Nanobody substitutions against peptidyl-tRNA hydrolase

The target, a eukaryotic peptidyl-tRNA hydrolase: MNRLRAGILEECKLVLVVRTDLKMDKGKIAAQCSHATLACYKAMQKQNPSLLQHWERYGQTKVALKISTEEEMLALERRAKSAGLCARSILDAGRTQIAAGSRTVLGIGPGPVKLVDQITGHLKLL

The starting nanobody (each chain is numbered sequentially): QVQLQESGGGLVQAGGSLRLSCAASGRTSGIRIVGWFRQAPGKEREFVAAIVSVNDFTYDADSVKGRFAISRDNAKNTVYLQMNSLKPEDTAVYYCAALVSEISEGRLRYRLYWGQGTQVTVSS

Every structure and binding outcome here is predicted, and nothing was measured.

Problem: What does L99F+Y110K do to the starting nanobody?

Solution: The mutant is expected to be a much weaker binder. In CDR3, Leu99 and Tyr110 lie against target Glu11, and Tyr110 also meets target Val113. The mutant cannot be placed reliably, so neither substitution can be singled out.

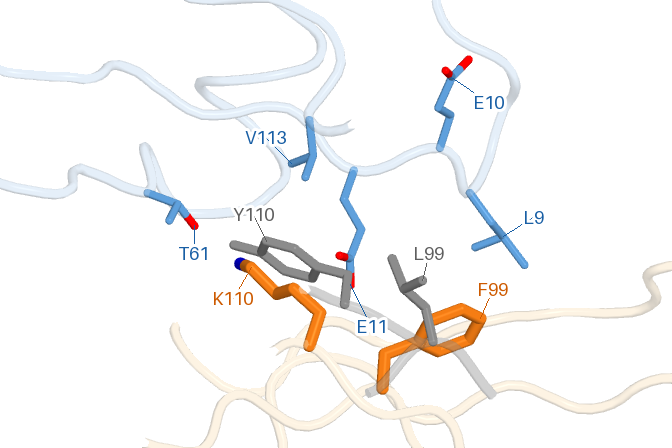
L99F+Y110K near target Glu11 and Val113, with old side chains gray, new ones orange and target residues blue. Each close-up shows one of several predicted models, with close polar atoms joined by dashes; the discussion ignores those that don't recur across predictions.

Problem: How does R32E+F57Q fare?

Solution: Far weaker binding is expected. Arg32 in CDR1 forms a salt bridge with target Glu11 and hydrogen bonds to target Thr61 and the Tyr58 backbone. Phe57 in CDR2 rests on target Arg57. No dependable complex emerges, but glutamate plausibly repels Glu11, and glutamine lacks the ring's flat surface.

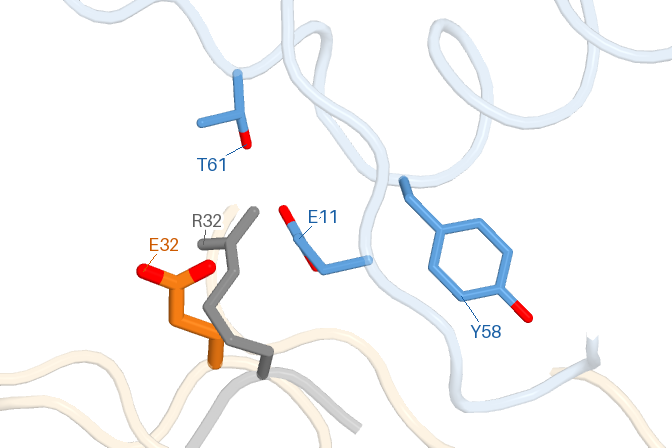
R32E near target Glu11, Tyr58 and Thr61.

Problem: What follows from G35L+Y59K?

Solution: This is expected to be a weaker binder. Gly35 in CDR1 grazes target Leu9, while Tyr59 in CDR2 covers target Ile8 and Tyr58. Crowding or lost packing could be responsible, but the mutant's position is uncertain.

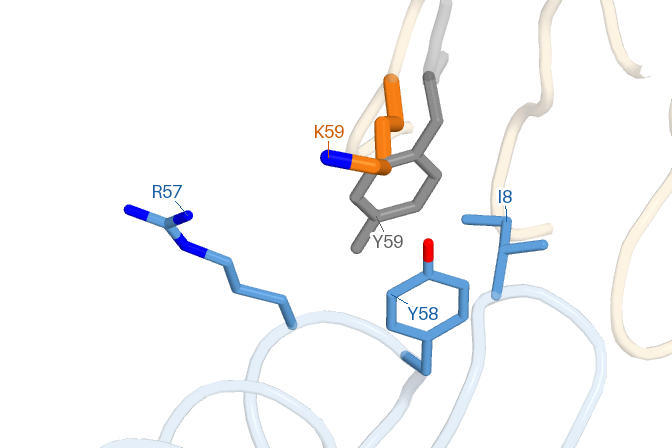
Y59K near target Ile8, Arg57 and Tyr58.

Problem: What about R32L alone?

Solution: The prediction is a weaker binder. Leucine cannot supply arginine's salt bridge or hydrogen bonds, which suggests the starting design depends on them, although no reliable structure confirms this.

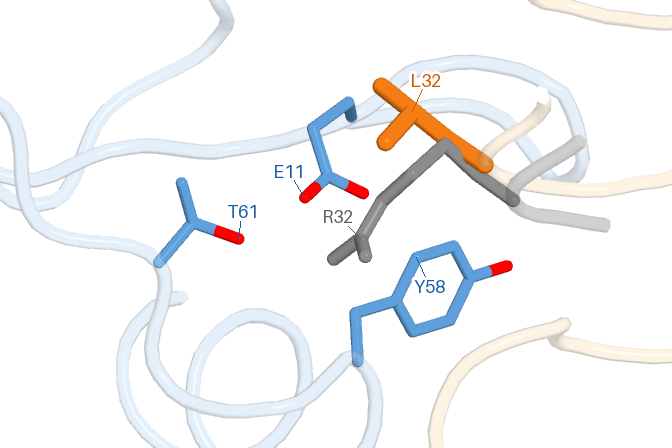
R32L near target Glu11, Tyr58 and Thr61.

Problem: How does L108I+L112M in CDR3 compare?

Solution: Expected binding is about the same. Ile108, like Leu108, only brushes target Lys13 and Val63, and Met112 takes over Leu112's packing on target Leu9. Both substitutions keep the hydrophobic character. The start remains the running best.

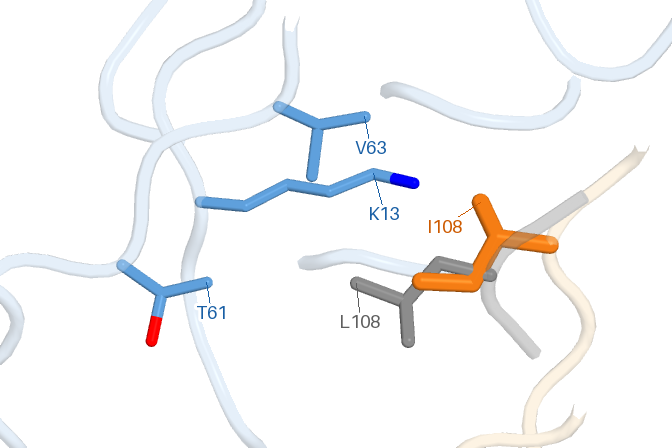
L108I near target Lys13, Thr61 and Val63.

Problem: What happens with R32E+L99F?

Solution: A much weaker binder is expected. Both original residues touch target Glu11, and the mutant has no trustworthy placement. Charge reversal and added bulk are both suspects, but neither is tested alone.

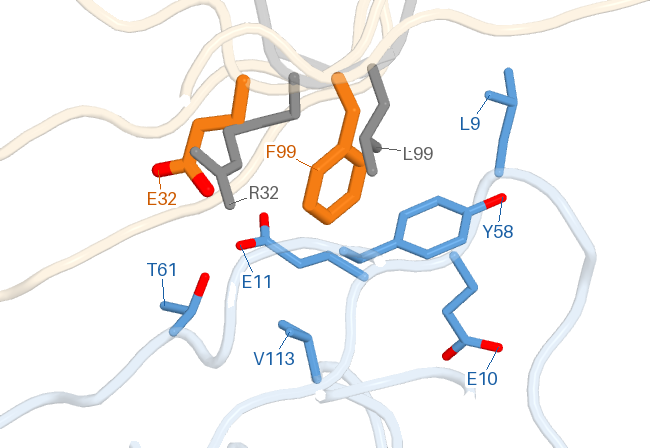
R32E+L99F near target Leu9, Glu10, Glu11 and Tyr58.

Problem: What does E105D+L108H do in CDR3?

Solution: The mutant is expected to be a stronger binder and becomes the running best. Asp105 keeps Glu105's backbone hydrogen bond to target Lys124 and adds a salt bridge to it. His108 replaces leucine's glancing contact with a hydrogen bond to target Lys13 and packing on Lys13 and Val63. The shorter acid and polar ring seem to suit these lysines, though their contributions cannot be separated.

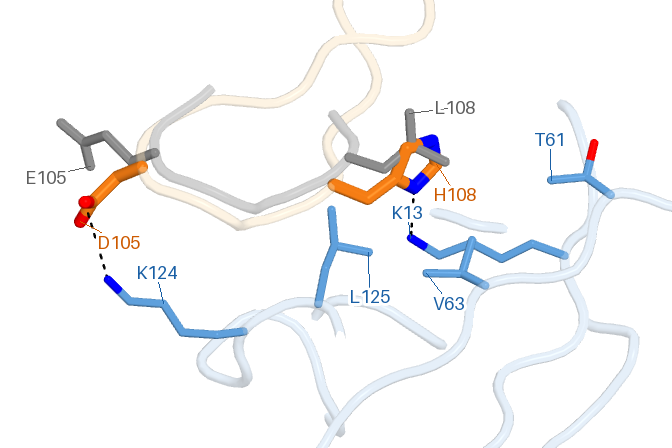
E105D+L108H near target Lys13, Val63 and Lys124.

Problem: How does N55A in CDR2 fare?

Solution: Stronger binding is expected, and the substitution is kept. Asn55's hydrogen bond to the backbone of target Arg57 disappears, while binder Val54 settles against target Gly59. The loop may sit differently, but the contacts do not clearly explain the gain.

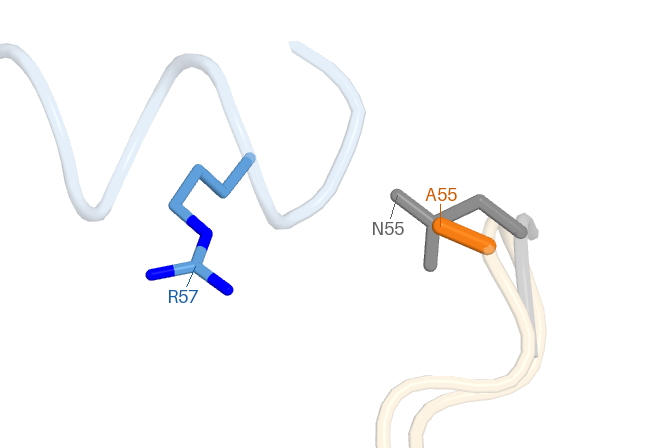
N55A near target Arg57.

Problem: What comes of A50V, also in CDR2?

Solution: This is expected to be a stronger binder, so it is carried forward. Ala50 hardly reaches target Leu9, whereas Val50 packs against target Ile8. The branched side chain probably fills space beside this hydrophobic loop, outweighing losses such as binder Val54's contact with target Gly59.

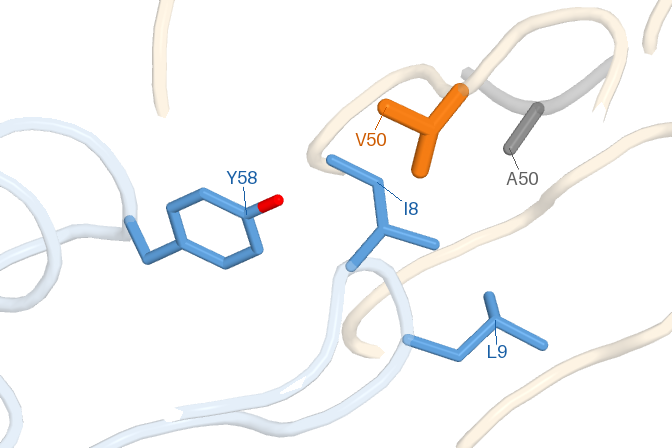
A50V near target Ile8, Leu9 and Tyr58.

Problem: What if D105E+H108L restores the original residues?

Solution: Weaker binding is expected. Glu105 loses the salt bridge to target Lys124, and Leu108 still meets target Val63 but cannot hydrogen bond to Lys13. This supports the value of binder Asp105 and His108 as a pair, and both stay.

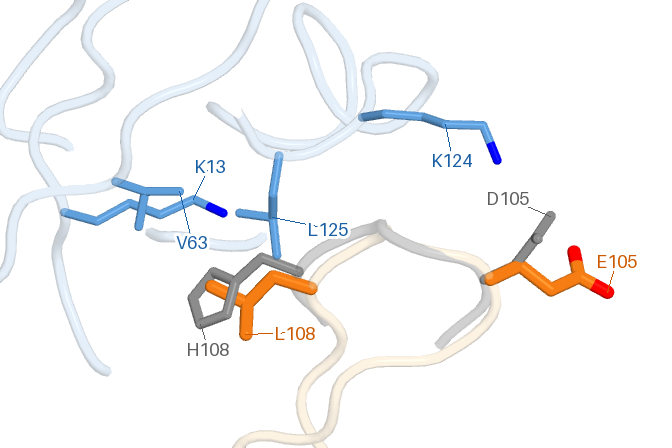
D105E+H108L near target Lys13, Val63 and Lys124.

Problem: How does F57Y+Y59K compare?

Solution: The mutant is expected to be a stronger binder and is the new running best. Tyr57 keeps phenylalanine's packing on target Arg57 and Tyr58 and adds a hydrogen bond to Arg57. Lys59 touches target Ile8 as tyrosine did, presumably through its carbon chain. Its acceptance here points to G35L as the earlier difficulty, although the background differs.

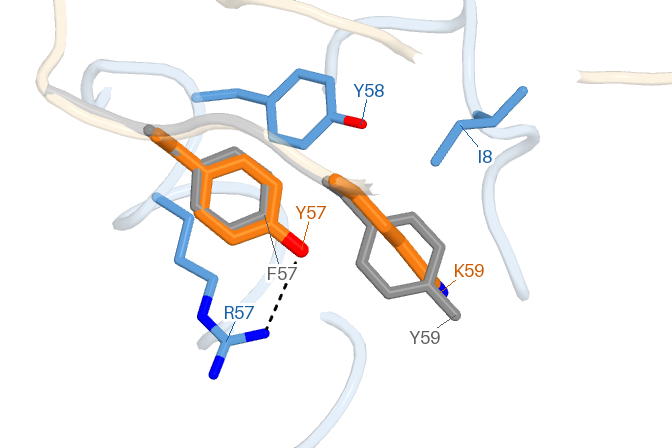
F57Y+Y59K near target Ile8, Arg57 and Tyr58.

Problem: What does Y110F do?

Solution: It is expected to give a weaker binder. Phe110 still lies against target Glu11 and Val113 but loses tyrosine's hydrogen bond to Glu11 and its contact with target Lys13. A ring beside this acid apparently does better with a hydroxyl.

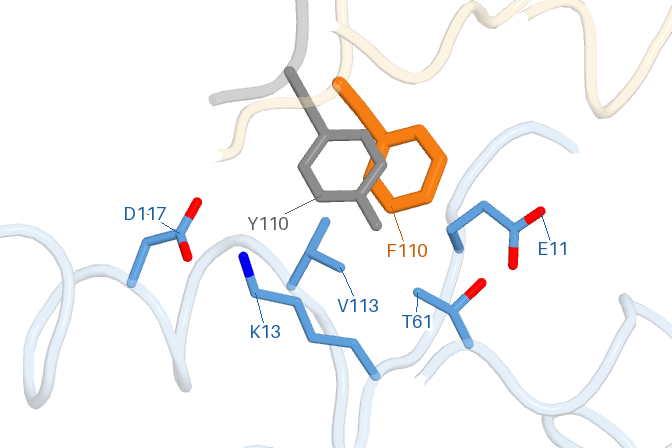
Y110F near target Glu11, Lys13 and Val113.

Problem: And R107Y+Y110R in CDR3?

Solution: Expect a much weaker binder. Arg110 gains a salt bridge with target Glu11. Tyr107 packs along target His122 to Lys124 but lacks arginine's hydrogen bond to the His122 backbone, and binder Asp105 loses its salt bridge to Lys124. Disturbing that end of the interface may cost more than the new charge pair returns.

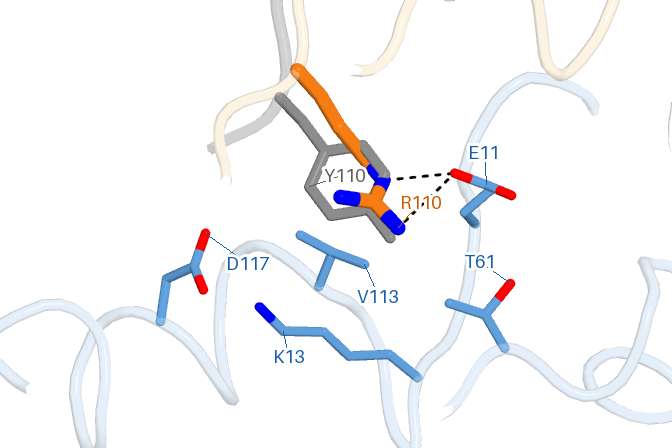
Y110R near target Glu11, Lys13 and Val113.

Problem: What follows from L99P+Y110S?

Solution: Little change in binding is expected, and the running best stands. Pro99 meets target Leu9 instead of Glu10 and Glu11. Ser110 gives up the ring's packing and scarcely reaches target Glu11, but binder Ser101 now hydrogen bonds to that acid, perhaps compensating.

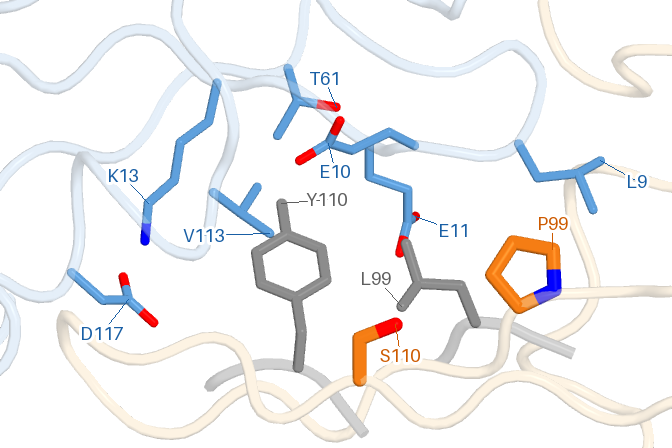
L99P+Y110S near target Leu9, Glu10, Glu11 and Val113.

Problem: How does A55N+Y110G fare?

Solution: A stronger binder is expected, and both substitutions are kept. Asn55 regains its hydrogen bond to the backbone of target Arg57. Gly110 makes no lasting contact, yet binder Ser101 bonds to target Glu11 and binder Asp105 to the backbone of target Leu125. Binder Arg32 loses its salt bridge. Removing the ring may let CDR3 reseat, though neither substitution is isolated.

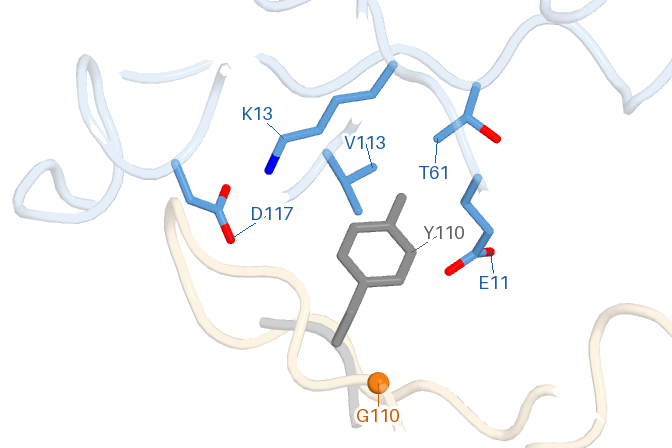
Y110G near target Glu11, Lys13 and Val113.

Problem: What does Y57F change?

Solution: Binding is expected to stay much the same, and Tyr57 is retained. Either ring packs on target Arg57 and Tyr58. In this background the tyrosine no longer makes its hydrogen bond, so the hydroxyl seems dispensable.

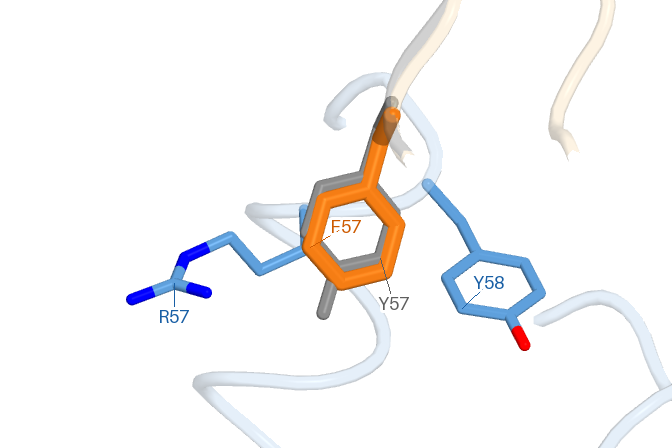
Y57F near target Arg57 and Tyr58.

Problem: What happens with R32Y+V50E?

Solution: The mutant is expected to be a far weaker binder. Tyr32 keeps arginine's packing on target Glu11 and adds target Tyr58. Glu50 trades valine's contact with target Ile8 for hydrogen bonds to Tyr58 and the Leu9 backbone. Burying a charge there is probably costly, but the tyrosine may also contribute.

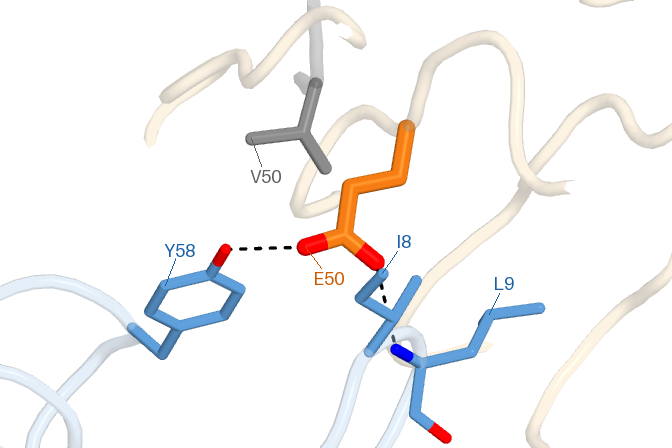
V50E near target Ile8, Leu9 and Tyr58.

The overall best design carries A50V+F57Y+Y59K+E105D+L108H+Y110G. Its interface is confidently modelled, and it is expected to be a much stronger binder than the start.

Its sequence: QVQLQESGGGLVQAGGSLRLSCAASGRTSGIRIVGWFRQAPGKEREFVAVIVSVNDYTKDADSVKGRFAISRDNAKNTVYLQMNSLKPEDTAVYYCAALVSEISDGRHRGRLYWGQGTQVTVSS

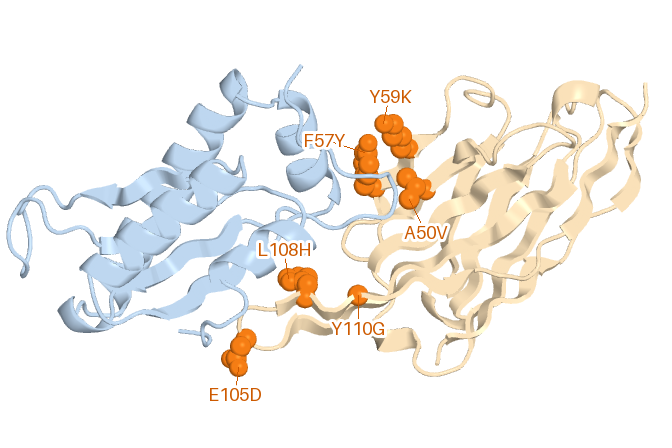
The whole final complex, with the target pale blue, the binder pale orange and side chains differing from the start as orange spheres.

The predictions favor hydrophobic cover for target Ile8, Leu9 and Tyr58, supplied by binder Ile33, Phe37, Phe47, Val50, Val52 and Leu112, along with an aromatic ring at binder position 57 against target Arg57. In CDR3 they favor Asp105 and His108 together, facing target Lys124 and Lys13. Around target Glu11 they favor binder Arg32, Leu99 and a hydrogen bond donor, either Tyr110 or, when position 110 is small, Ser101. Binder position 55 has no settled preference.

The predictions disfavor leucine at binder position 32 and phenylalanine at 110. Judging only from paired substitutions, they also argue against acids at 32 or 50, added bulk at 35 or 99, tyrosine at 32 or 107, and a positive charge at 110.